The target is a MarR family winged helix-turn-helix transcriptional regulator from Bacillota.

Target sequence: MHDSGFLIKLVDEAIERQVNNALRQRNLTLVQVWVLRSLNRKEDKTCSFKELEKILNVAQSTCAGIINRLAEKKFVECFTNPHDKRVKLARLTSTGENYVQDVEQEIIDFNDRLYAGISDEELKIFFSVLKKMYENME

Starting nanobody, numbered sequentially along its chain: QLQLVESGGGLVQAGGSLRLSCTASGSDYAMGWFRQGPGKEREFVAYITGIDDVTYYADSVKGRFTISRDNAKNTLYLQMNSLKSEDTAVYYCAADYWTPSNVTYVWGKGTRVTVSS

All structures and binding effects described here are computed predictions, not measurements.

Q: What happens when Y56F removes a hydroxyl group from the binder?

A: The modelled interaction gets weaker, so the starting design remains the current lead. Tyr56 rests against the target's Phe79. Phenylalanine keeps the ring, but the variant cannot be placed reliably on the target, which leaves the hydroxyl's role unexplained.

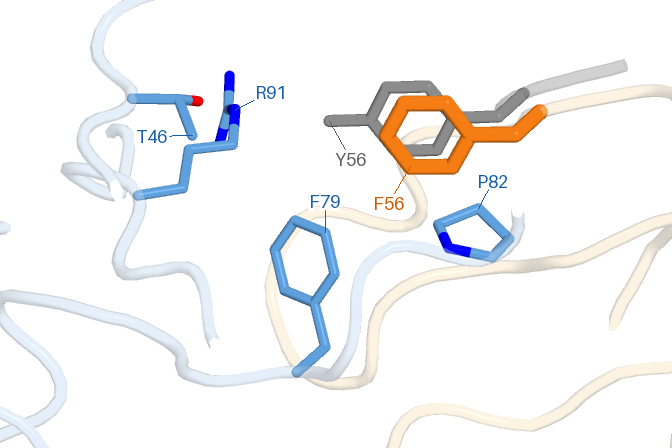
Y56F, with the old side chain in gray, the new one in orange, and target residues Thr46, Phe79, Pro82 and Arg91 in blue. In every panel, a dashed line is a polar contact in that particular model; only those that persist from model to model count as bonds in the text.

Q: D96E lengthens an acidic side chain by one carbon. Does that matter?

A: It is predicted to stabilize the complex, and the mutation is kept. Both acids touch target Phe79 and Thr80 and hydrogen-bond to the side chain and backbone of Thr80. The differences lie nearby: binder Trp98 gains contact with target Lys88 as Val103 loses it, binder Tyr47 leaves Phe79, and binder Pro100 trades packing against target Asn68 for a backbone hydrogen bond. The extra length may let these neighbors settle more favorably.

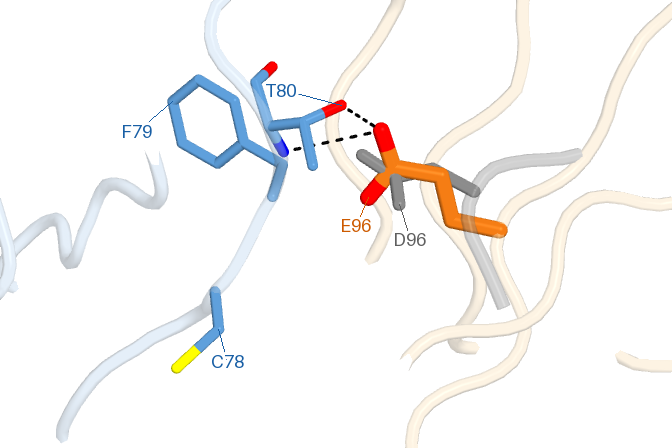
D96E beside target Cys78, Phe79 and Thr80.

Q: What does adding a negative charge with S101D do?

A: The variant is a better predicted binder and becomes the current lead. Neither serine nor aspartate keeps a lasting hold on the target here, so direct contacts do not explain the gain.

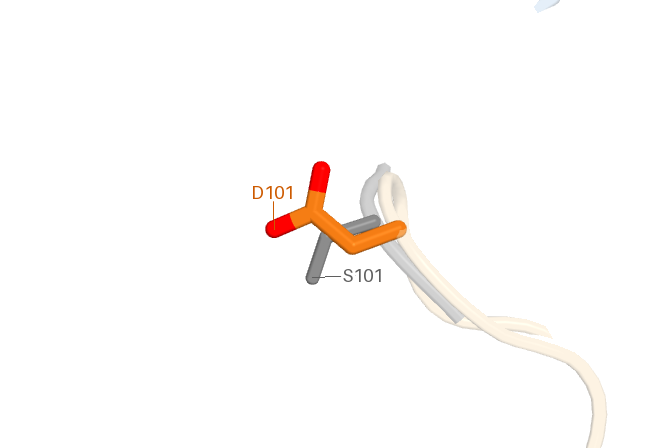
S101D, with no target residue near enough to draw.

Q: W98V exchanges a broad aromatic ring for a small branched group. How does the complex respond?

A: The mutation is predicted to destabilize it, and Trp98 stays. Tryptophan spans target Phe49, Cys78, Phe79 and Lys88, whereas valine falls short of Phe49. Binder Pro100 picks up Phe49 and target Ala64, but binder Glu96 and Tyr105 both lose contacts. This wide, largely nonpolar patch seems to suit a large ring.

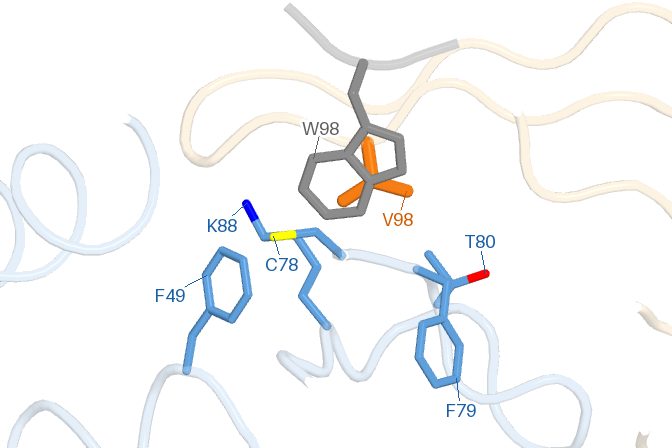
W98V among target Phe49, Cys78, Phe79, Thr80 and Lys88.

Q: With Asp101 in place, what comes of restoring the shorter acid through E96D?

A: The variant is predicted to bind more weakly, so Glu96 is retained. Aspartate preserves the direct contacts with target Phe79 and Thr80. However, binder Trp98 leaves Phe79, and binder Tyr105 loses its packing against Thr80 and its hydrogen bond to the backbone of target Lys85. Renewed packing by binder Tyr47 and Pro100 apparently does not compensate.

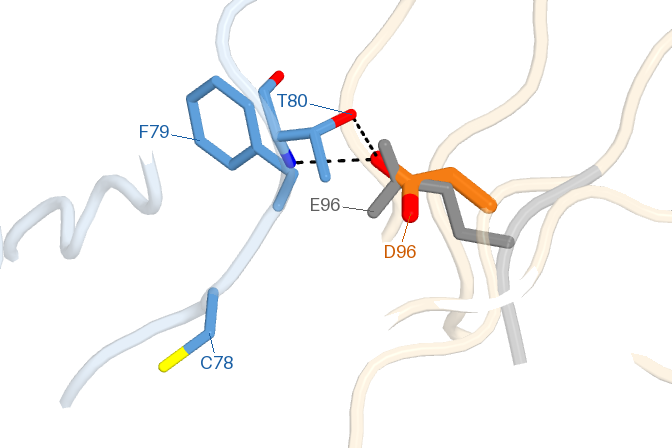
E96D next to target Cys78, Phe79 and Thr80.

Q: And if E96W puts an aromatic ring at that position?

A: The result is a far poorer predicted binder and is set aside. No dependable bound arrangement emerges, so its contacts are unknown. Plausibly, tryptophan is too bulky beside target Phe79 and cannot reproduce the carboxylate's hydrogen bonds to Thr80.

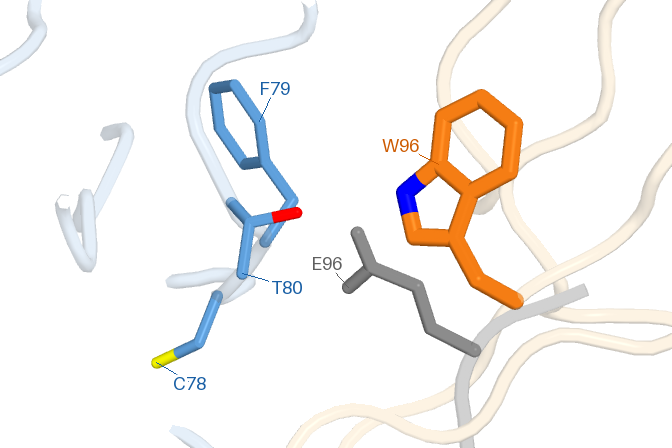
E96W with target Cys78, Phe79 and Thr80.

Q: Y105D turns an aromatic residue into an acid. Which way does this trial go?

A: The modelled interaction gets stronger, and Asp105 joins the current lead. Tyr105 lies against target Thr80 and Lys85 and hydrogen-bonds to both. Aspartate exchanges all of that for a salt bridge with Lys85, which also gains a salt bridge from binder Glu96 and a hydrogen bond from binder Tyr47. Surrounding the lysine's positive charge with polar partners probably outweighs the lost packing.

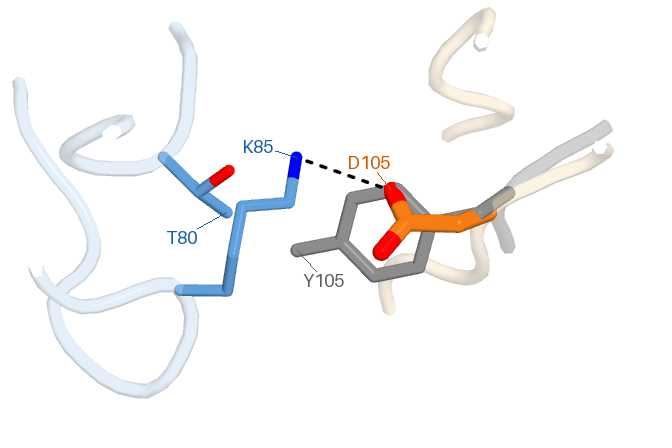
Y105D near target Thr80 and Lys85.

Q: What follows when G50L gives a glycine position a side chain?

A: The mutation is predicted to destabilize the complex severely, so Gly50 stays. Glycine only grazes target Glu77, while Leu50 makes a backbone hydrogen bond to it. Yet binder Asp52 loses its own backbone bond to Glu77, and binder Tyr47 gives up target Lys85 for Phe79. Leucine may distort a loop that relies on glycine's small size or flexibility.

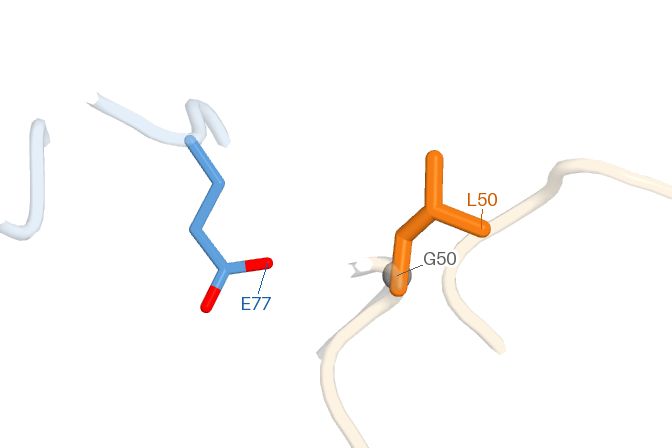
G50L beside target Glu77.

Q: D52K reverses a charge that sits near both an acid and a base on the target. What should we expect?

A: The variant is predicted to bind much more weakly and is dropped. Although Asp52 is close to the like charge of target Glu77, it bonds to that residue through its backbone. It also forms a salt bridge with target Arg91, touches Thr93 and hydrogen-bonds to Ser94. The lysine variant's placement is uncertain, but repulsion from Arg91 is a reasonable suspect.

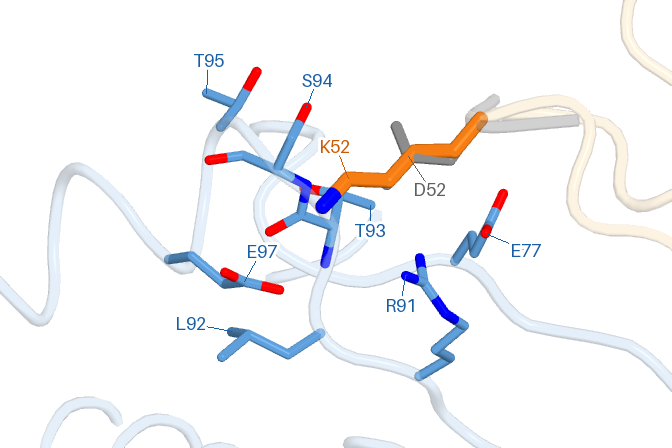
D52K laid onto the earlier design's pose, with target residues including Glu77, Arg91, Thr93 and Ser94.

Q: Does E96D behave differently now that Asp105 is present?

A: This time the modelled interaction gets much weaker, and Glu96 again stays. Aspartate keeps the hydrogen bonds to target Thr80 and the salt bridge to Lys85, but both it and binder Trp98 lose touch with target Phe79. Binder Tyr47 also loses its bond to Lys85. Glutamate's reach may be what lets one side chain serve Phe79 and Lys85 together.

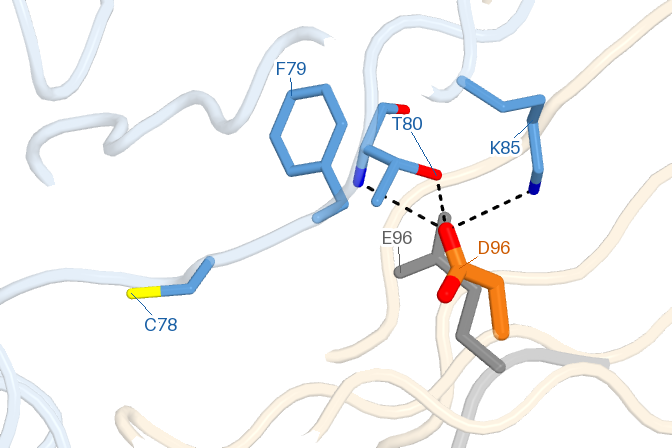
E96D among target Cys78, Phe79, Thr80 and Lys85.

Q: P100G replaces the most constrained residue with the most flexible. What is the effect?

A: The variant is predicted to bind more tightly and becomes the current lead. Either residue merely brushes target Asn68. Next door, however, binder Asp101 now rests against target Ala64 and makes a backbone hydrogen bond to Lys88, suggesting that a freer loop can bring this neighbor onto the target.

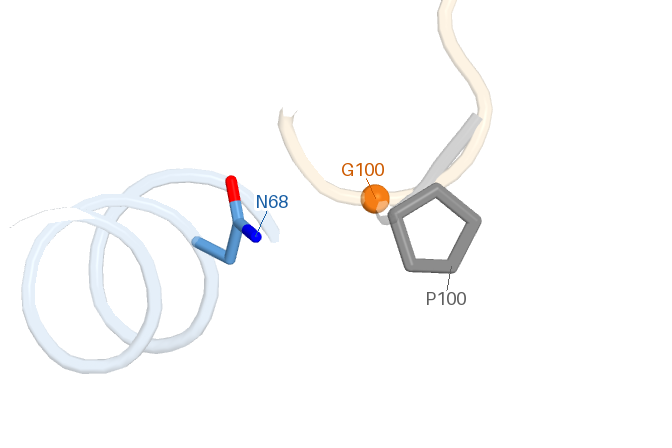
P100G near target Asn68.

Q: How does the binder fare with a neutral, polar replacement for an acid, D52T?

A: It is a poorer predicted binder, so Asp52 remains. Threonine turns the like-charge encounter with target Glu77 into a hydrogen bond, but forfeits the salt bridge to Arg91 and the bonds to Ser94. Binder Thr49 also lets go of Glu77. Aspartate's partners appear to be worth more than the repulsion costs.

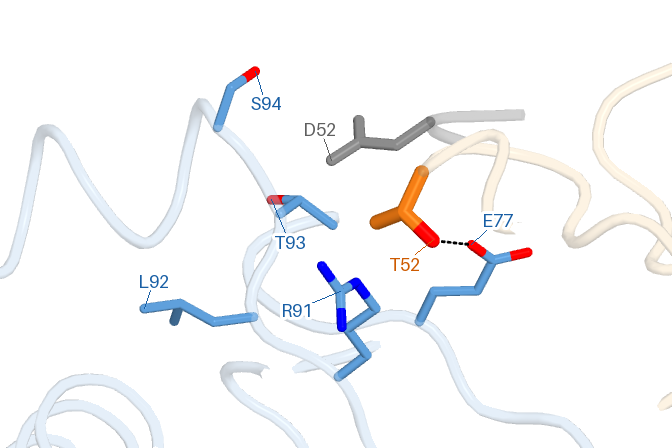
D52T with target Glu77, Arg91, Leu92, Thr93 and Ser94.

Q: What if E96G removes the glutamate side chain altogether?

A: The mutation is predicted to destabilize the complex greatly and is not kept. Glycine maintains none of glutamate's contacts with target Phe79, Thr80 and Lys85. Binder Tyr47, Asp52 and Trp98 lose interactions too, which suggests that Glu96 helps organize the wider interface.

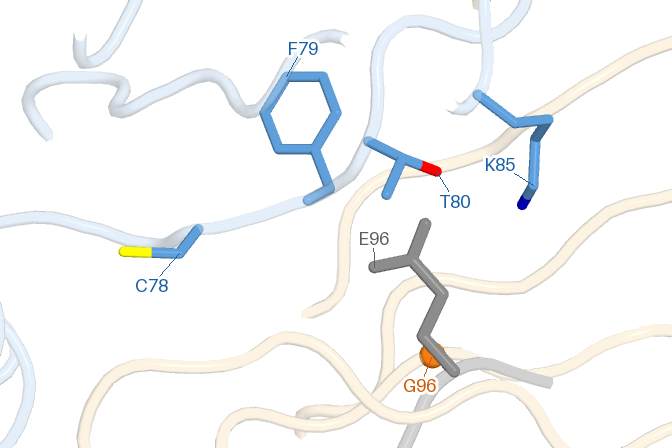
E96G beside target Cys78, Phe79, Thr80 and Lys85.

Q: D101S brings serine back, this time next to Gly100. What changes?

A: Predicted binding is about the same, and the current lead keeps Asp101. Both residues touch target Ala64 and make the backbone hydrogen bond to Lys88. Neither contact requires a charge, so aspartate's earlier advantage may depend on the surrounding sequence.

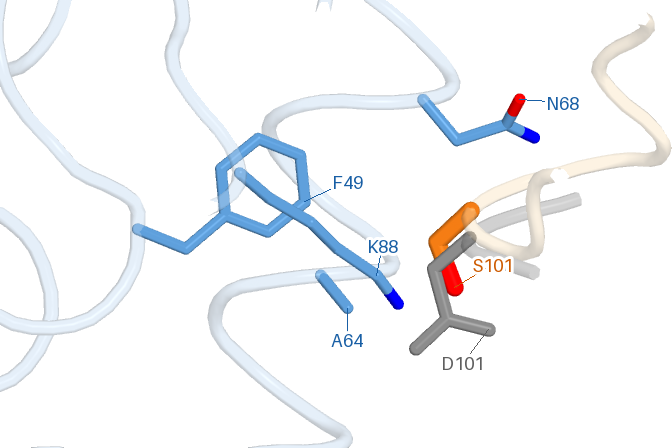
D101S among target Phe49, Ala64, Asn68 and Lys88.

Q: I51P swaps one nonpolar residue for another. How does it compare?

A: The modelled interaction gets weaker, and Ile51 stays. Proline still touches target Glu77 and Thr93 but misses Lys74, and binder positions 51 and 52 both lose their backbone hydrogen bonds to Glu77. Proline has no amide hydrogen to donate, which probably contributes. New bonds from binder Thr49 and Tyr56 to target Arg91 do not seem to repay the loss.

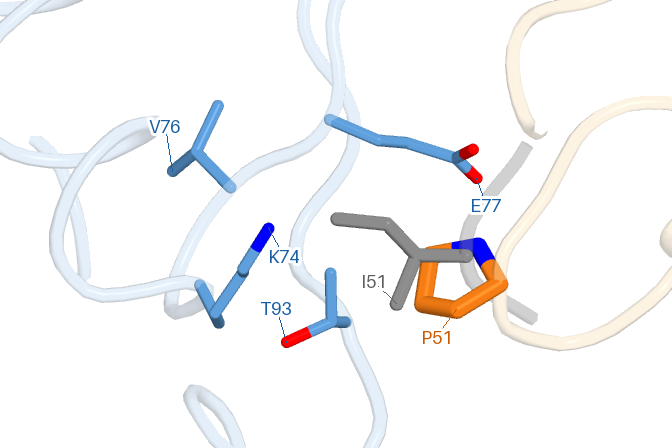
I51P near target Lys74, Val76, Glu77 and Thr93.

Q: What does a larger side chain with a hydroxyl, V103Y, bring?

A: The variant is predicted to bind more weakly, so Val103 is retained. Tyrosine keeps valine's contact with target Thr80 and adds a hydrogen bond to the backbone of Lys85, but binder Phe34 comes away from that lysine. The ring may disturb the arrangement around Lys85.

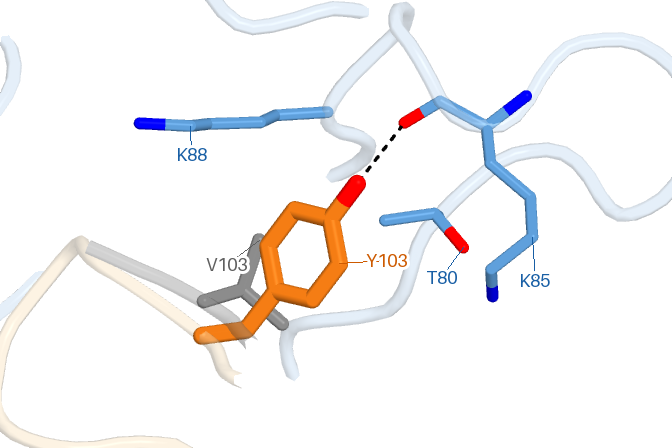
V103Y with target Thr80, Lys85 and Lys88.

The highest-ranked design in the series carries D96E, P100G, S101D and Y105D, and is a far better predicted binder than the start.

Final sequence: QLQLVESGGGLVQAGGSLRLSCTASGSDYAMGWFRQGPGKEREFVAYITGIDDVTYYADSVKGRFTISRDNAKNTLYLQMNSLKSEDTAVYYCAAEYWTGDNVTDVWGKGTRVTVSS

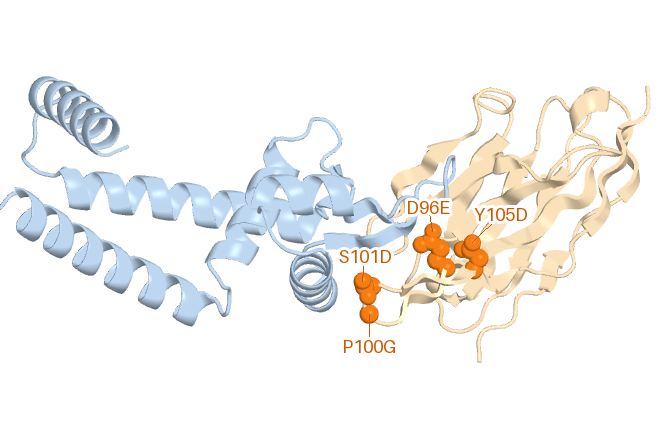
The whole final complex, with the target in pale blue, the binder in pale orange and the side chains that differ from the start as orange spheres.

For this target, the predictions favor acids facing its Lys85 and Arg91, with aromatic packing around its Phe79. Binder position 96 does best with glutamate, which reaches Phe79, Thr80 and Lys85 together, while binder Asp105, Tyr47 and Phe34 complete the lysine's surroundings. Binder Asp52 pairs with Arg91 and hydrogen-bonds to Ser94. The binder's Trp98 covers the patch that includes target Phe49 and Phe79, and tyrosine is preferred to phenylalanine at binder position 56.

The models also reward a suitable backbone. Binder Gly50 and Ile51 support hydrogen bonding to target Glu77, and Gly100 appears to help position 101 reach the target, where aspartate and serine then serve about equally. The changes to avoid are shortening or greatly enlarging the side chain at binder position 96, neutralizing or reversing the charge at 52, shrinking 98, placing proline at 51, and adding bulk at 50 or 103.